# Tuning an antibody Fv against an HMA domain

The target is an HMA domain-containing protein from Mycoplasmatota: MDMEKHMSIKGITCAGCLNRIDQGLKALGVFKFDYDFVNHDALIFYDDEDTSIDEIIKTINDMGYEANSI

The starting binder is an antibody Fv: VH: EVQLVESGPGLVKPSETLSLTCTVSRFSISRYILTWIRQPPGKGLEWIGGIDYRGTTYYSSWAKSRVTISVDTSKNQFSLKLSSVTAADTAVYYCARYDVWVSVETRSRLLWGQGTLVTVSS VL: DIQMTQSPSSLSASVGDRVTITCQSIKSLDFNGVGWYQQKPGKAPKLLIYETDKLESGVPSRFSGSGSGTDFTLTISSLQPEDFATYYCAGFDDEETRLTFGQGTKVEIK

Here is the predicted structure of the unmutated complex.
Amino acid sequence: MDMEKHMSIKGITCAGCLNRIDQGLKALGVFKFDYDFVNHDALIFYDDEDTSIDEIIKTINDMGYEANSI
Amino acid sequence: EVQLVESGPGLVKPSETLSLTCTVSRFSISRYILTWIRQPPGKGLEWIGGIDYRGTTYYSSWAKSRVTISVDTSKNQFSLKLSSVTAADTAVYYCARYDVWVSVETRSRLLWGQGTLVTVSS
Amino acid sequence: DIQMTQSPSSLSASVGDRVTITCQSIKSLDFNGVGWYQQKPGKAPKLLIYETDKLESGVPSRFSGSGSGTDFTLTISSLQPEDFATYYCAGFDDEETRLTFGQGTKVEIK
Repeated sequence: MDMEKHMSIKGITCAGCLNRIDQGLKALGVFKFDYDFVNHDALIFYDDEDTSIDEIIKTINDMGYEANSI
Repeated sequence: EVQLVESGPGLVKPSETLSLTCTVSRFSISRYILTWIRQPPGKGLEWIGGIDYRGTTYYSSWAKSRVTISVDTSKNQFSLKLSSVTAADTAVYYCARYDVWVSVETRSRLLWGQGTLVTVSS
Repeated sequence: DIQMTQSPSSLSASVGDRVTITCQSIKSLDFNGVGWYQQKPGKAPKLLIYETDKLESGVPSRFSGSGSGTDFTLTISSLQPEDFATYYCAGFDDEETRLTFGQGTKVEIK
């Protein structure tokens, strides 16, 4: 089932950061990642048969960012 | 294509309030910082302030005491009010839109209106 | 407010010259870099370069941008008659949510 989840991500300081996160999330099966660089909000689009919000948050946090479910 | 159009009086008396409206033709005002920029004759560009999709306002340091920016999402409009004007406030006023939602495929840009001259004169 | 300093404030050049304009910010602009804008008298600024080095659609390839951190450059590789204008850099401070312009560089015909 296609899921759309809203979360906060802190620690993104450059375009290279977005590329790193996007590549890590694509490896989980996330098919779209949009980021609001003013409010530090993100929209994550994934299939819940491929991954979970907890796995996505862990992956982002393991990269050194701070992701929290909203 | 998106268009931003400034409207309002071209002449304002000293001590009164300058009031401008910007209409954004194609997209909802959400997802952007909507901003005002001015240019006094013969001078450079000066950012005044902006408003984001949550309704949070941001002002340059000189603007905080005199400027109010507001949005009407139902009309795709946002406005500028600048109080207590003097001749120094004579300028071309631009509205603009700054995209805040990005992905690796899309990048932020500042898109400008055409500008409107406002003259402060008795 | 973030400070953006352009250099030079004006220059004279001939058609065919290579022109270089610099922009320095007090804060690092690693996230969005700078935008470069061209303005002719009586007209709104026109976007040339976004994100430091990305050429806007329809802008001639003689325009290029470079830089990182606090130091940015606009280059016109072979100046054309239509390139005599004023150029501005613009930076967005994502921490304070502020847009700032350099003071401008006027490029005049020699």

The site centers on a target strand and loop running from D34 to N39, with the I12–C14 loop and a helix alongside. Heavy V100 and V102 form backbone hydrogen bonds with target F37 and Y35, heavy W101 lies across the strands, and light F31 reaches the I12–C14 loop. Binder residues are labeled heavy or light, and numbering is sequential along each chain.

All structures and binding changes here are computed from predicted interfaces, and none is measured. Each trial makes one substitution in the running best.

## The CDR3 loops

Trial 1 makes heavy D99Y, at a CDR-H3 aspartate with no steady target contact. By the model's reckoning, the variant is a weaker binder than the starting design. It has no reliable predicted pose, so contacts cannot explain the loss.

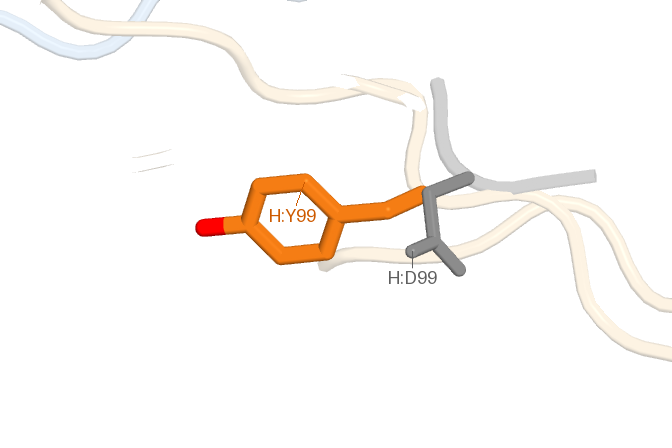
Heavy D99Y, with no target residue near enough to draw; close-ups show the old side chain in gray, the new one in orange and target residues in blue. Only one of the repeated predictions is pictured each time, with dashes for its possible hydrogen bonds; the text goes by what most predictions agree on, which may be fewer bonds.

Trial 2 makes light D94T in CDR-L3, where the aspartate rests against target F37. Predicted binding is far better, and this becomes the running best. Threonine keeps the contact, and light D30 gains a backbone hydrogen bond with target A15. Removing a charge beside a nonpolar ring probably makes this patch easier to bury.

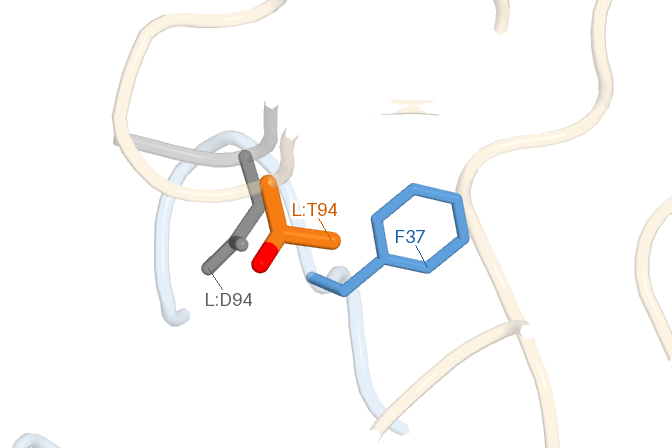
Light D94T beside target F37.

Trial 3 replaces that threonine, still against target F37, with light T94M. The new sequence is predicted to bind more tightly, and methionine is carried forward. It also touches F37, and its longer, nonpolar side chain may fit the ring better. Elsewhere, light F31 gains contact with target L18, while heavy E105 comes near the like-charged target D22.

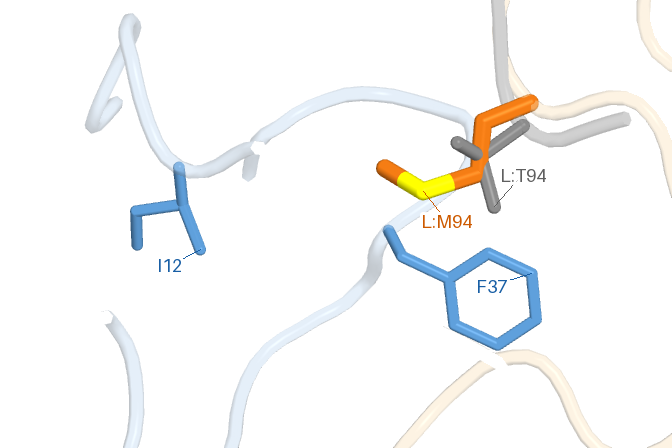
Light T94M with target I12 and F37.

## Around target F37

Trial 4 tests light N32I, at a CDR-L1 asparagine that also touches target F37. Relative to the running best, it is expected to bind far worse. Isoleucine still reaches the ring, but light D30 loses its contact with target C14 and its hydrogen bond to A15. The branched side chain may shift the loop.

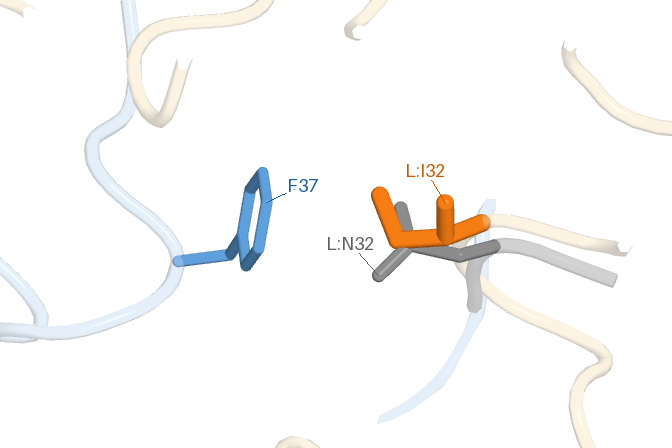
Light N32I beside target F37.

Trial 5 enlarges another neighbor of target F37 with heavy Y98W. The model rates this variant a far weaker binder and cannot place it with confidence. The space that holds a tyrosine may be too small for tryptophan's double ring.

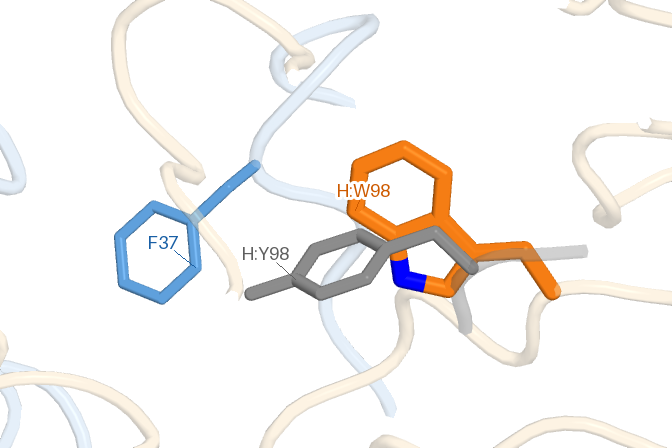
Heavy Y98W beside target F37.

Trial 6 makes heavy D99G, at an aspartate that only grazes target F37 in the running best. Computed binding is far worse, and no dependable pose emerges. So slight a contact hardly explains this. Since tyrosine also loses here, aspartate may help hold CDR-H3 in shape.

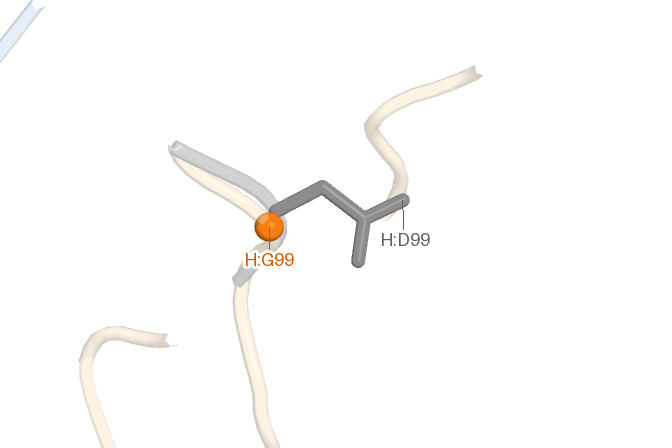
Heavy D99G, with no target residue near enough to draw.

Trial 7 tries heavy S108I, replacing a small serine that sits against target F37. The sequence is predicted to bind far more loosely, and its placement is uncertain. Isoleucine may crowd the ring, or the loop may need the serine hydroxyl.

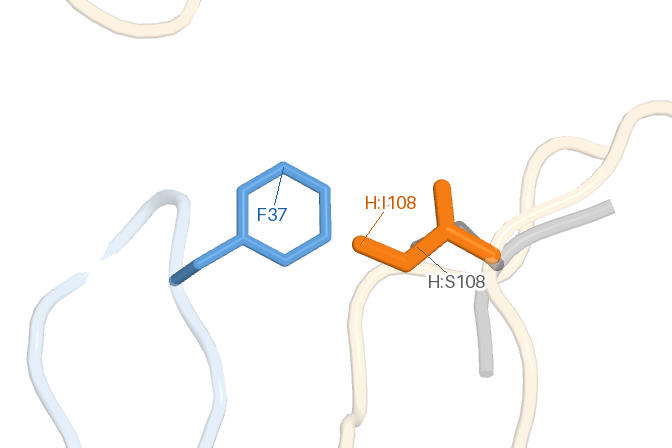
Heavy S108I beside target F37.

Trial 8 makes heavy V100R. The valine touches target D36 and V38, and its backbone bonds to F37. Relative to the running best, the variant is expected to bind far worse, with no clear bound arrangement. Although the acidic D36 is close, a long, charged arginine probably fits poorly where the two backbones meet.

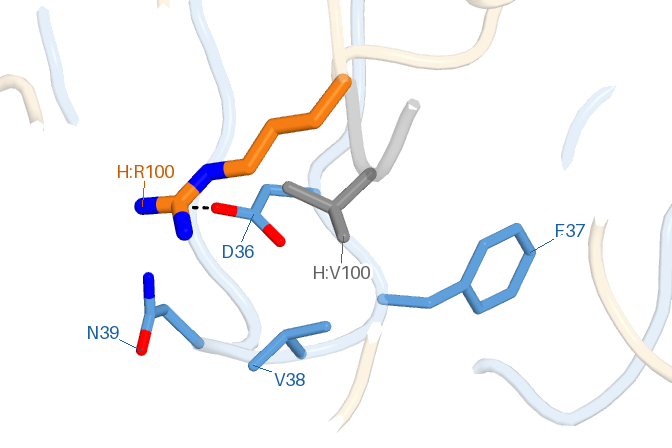
Heavy V100R with target D36, F37, V38 and N39.

## CDR-L1 and the target's I12–C14 loop

Trial 9 tests light F31I. The phenylalanine nestles among target I12, T13, C14, L18, Y35 and F37. By the model's reckoning, the variant is a far weaker binder, and no trustworthy pose results. Isoleucine is also hydrophobic, which suggests that the pocket needs the reach or flatness of a ring.

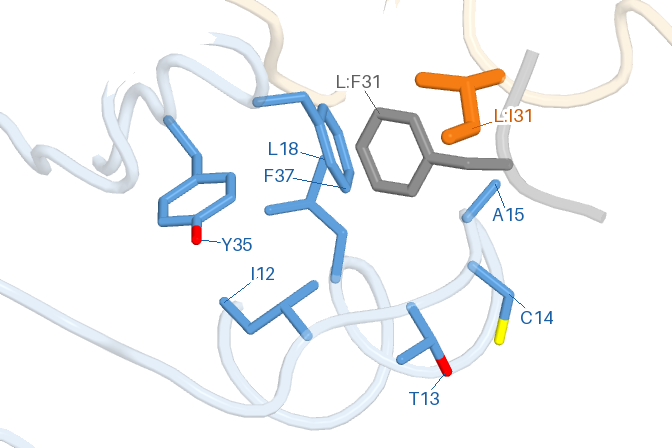
Light F31I among target I12, T13, C14, A15, L18, Y35 and F37.

Trial 10 replaces the same pocket-filling phenylalanine with light F31Q. Predicted binding is far worse, leaving the new contacts uncertain. A polar amide is probably costly to bury in such nonpolar surroundings.

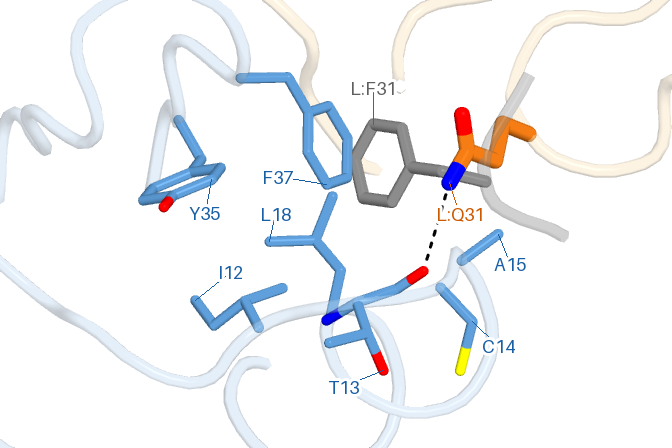
Light F31Q among target I12, T13, C14, A15, L18, Y35 and F37.

Trial 11, light F31Y, adds a hydroxyl to the ring in that pocket. The sequence is predicted to bind far more loosely, again without a settled pose. The hydroxyl may lack room or a hydrogen-bond partner. Together, these substitutions suggest a pocket sensitive to both shape and polarity.

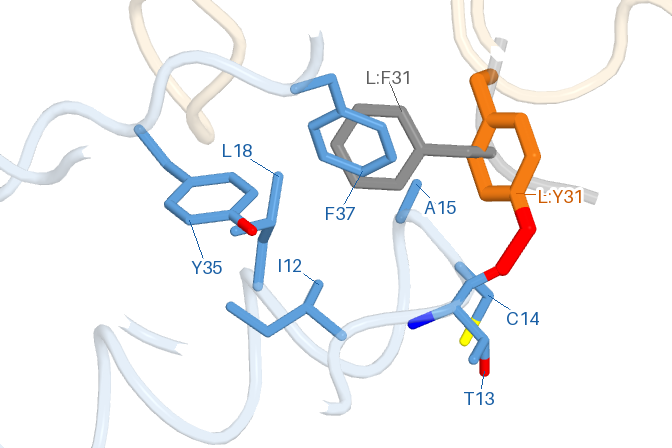
Light F31Y among target I12, T13, C14, A15, L18, Y35 and F37.

Trial 12 makes light D30E, lengthening an aspartate that touches target C14 and bonds through its backbone to A15. The variant is expected to bind worse than the running best. Glutamate keeps the C14 contact but loses the hydrogen bond, perhaps because the longer side chain repositions the backbone. Heavy E105 no longer sits close to target D22, but any relief from that repulsion seems too small to compensate.

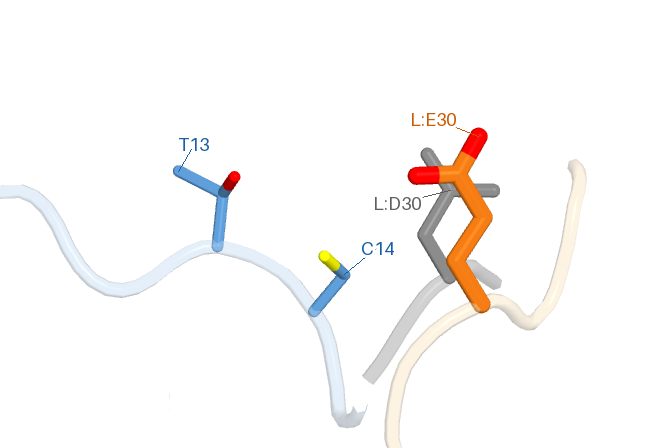
Light D30E with target T13 and C14.

## Along the target's D34–N39 stretch

Trial 13 tries heavy V100S, at the valine lying against target D36 and V38. The model judges the variant a far weaker binder and finds no convincing pose. Serine could in principle make the same backbone bond to target F37, so nonpolar bulk probably matters here too.

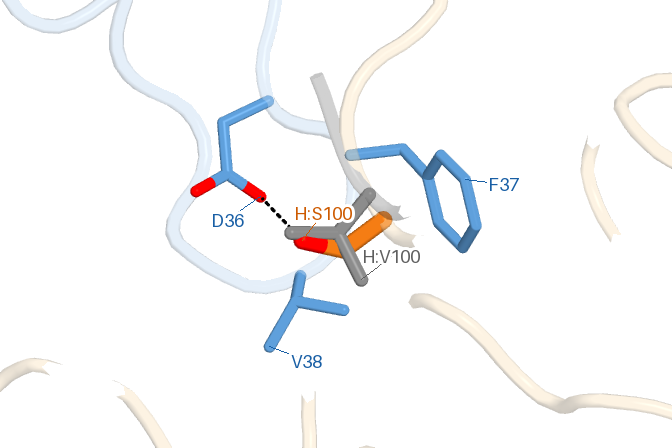
Heavy V100S with target D36, F37 and V38.

Trial 14 makes light N32W, at the asparagine beside target F37. Modeled binding is far worse. Tryptophan touches the ring, but heavy S108 no longer does, and light D30 loses its hold on target C14 and A15. Isoleucine causes the same losses at light D30, suggesting that the compact, polar asparagine keeps CDR-L1 aligned.

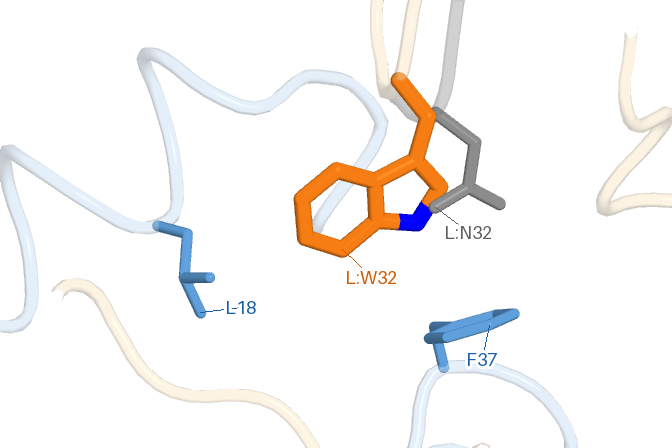
Light N32W with target L18 and F37.

Trial 15, heavy I33V, shortens a CDR-H1 isoleucine that touches target V38. The sequence is predicted to bind about as tightly, and the running best keeps isoleucine. Valine still reaches V38, so the extra carbon appears to add little.

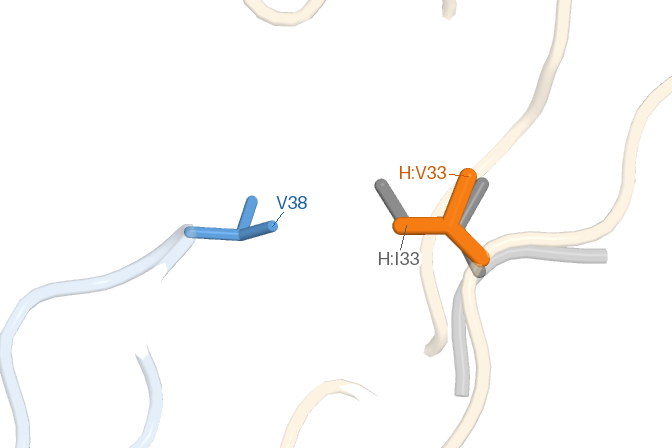
Heavy I33V beside target V38.

Trial 16 makes heavy S103A, at a CDR-H3 serine that only brushes target L18, F33 and D34. Relative to the running best, it is expected to bind far worse, and its pose is unresolved. Those faint contacts do not explain the drop, though the hydroxyl may support the loop's shape.

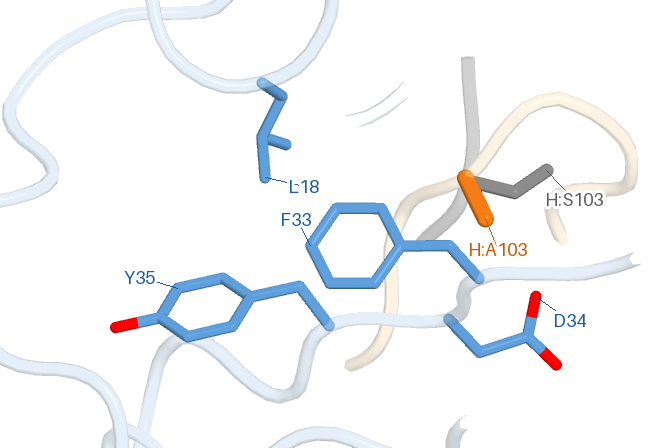
Heavy S103A with target L18, F33, D34 and Y35.

Trial 17 tests heavy S108V, returning to the serine against target F37. By the model's reckoning, this is a far weaker binder, with no reliable placement. Valine and isoleucine both add a branch and remove the hydroxyl, so either crowding or lost polarity could be responsible.

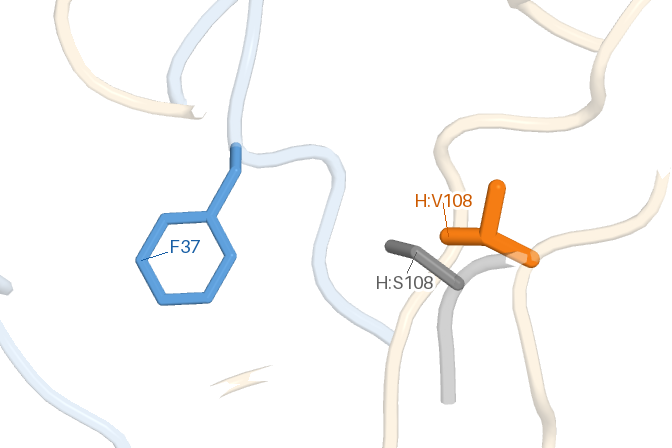
Heavy S108V beside target F37.

Trial 18 makes heavy V100I, adding a carbon to the valine that touches target D36 and V38. Predicted binding is better, and the substitution is kept. Isoleucine preserves those contacts and the backbone bond to target F37, and now packs against F37 as well, although heavy Y53 loses its packing against target D36. Unlike arginine or serine, it probably fills spare room while staying branched and nonpolar.

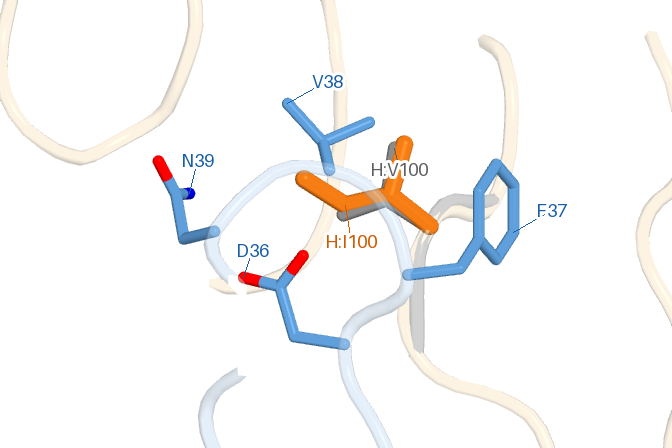
Heavy V100I with target D36, F37, V38 and N39.

## The whole interface

The best design carries light D94M + heavy V100I and is predicted to bind far better than the start, with a confidently modeled interface.

Its sequence is: VH: EVQLVESGPGLVKPSETLSLTCTVSRFSISRYILTWIRQPPGKGLEWIGGIDYRGTTYYSSWAKSRVTISVDTSKNQFSLKLSSVTAADTAVYYCARYDIWVSVETRSRLLWGQGTLVTVSS VL: DIQMTQSPSSLSASVGDRVTITCQSIKSLDFNGVGWYQQKPGKAPKLLIYETDKLESGVPSRFSGSGSGTDFTLTISSLQPEDFATYYCAGFDMEETRLTFGQGTKVEIK

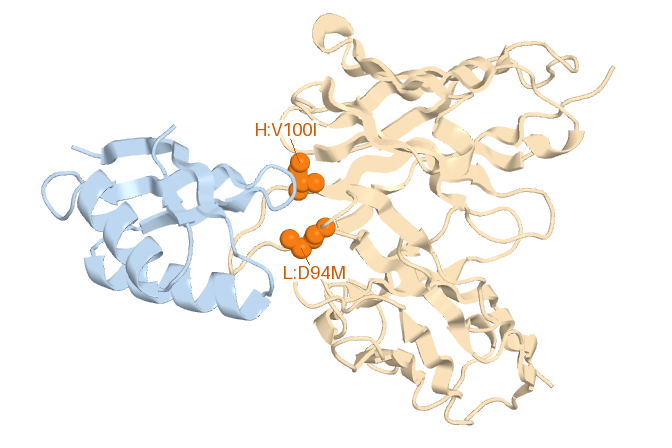
The final complex, with the target in pale blue, the binder in pale orange and side chains that differ from the start as orange spheres.

The predictions favor a binder that closely surrounds target F37. That means an uncharged residue at light 94, with methionine the best tried, and a branched, nonpolar one at heavy 100, preferably isoleucine. In the neighboring pocket they favor phenylalanine at light 31, flanked by light D30 and N32, with the backbone bond to target A15 intact.

CDR-H3 pairs with the target backbone through heavy I100 and V102, while heavy W101 covers the strands. Heavy R31 and R54 form salt bridges with target D34 and D41, and heavy Y53 hydrogen-bonds to target D36. Of these, only position 100 is varied, so the side-chain preferences of the others remain open. Heavy 33 accepts isoleucine or valine.

The predictions argue against extra bulk at heavy Y98, heavy S108 or light N32, even though each borders the hydrophobic target F37, and against arginine or serine at heavy 100. They also favor keeping heavy D99 and S103, which have little contact with the target but may shape the loop that grips it.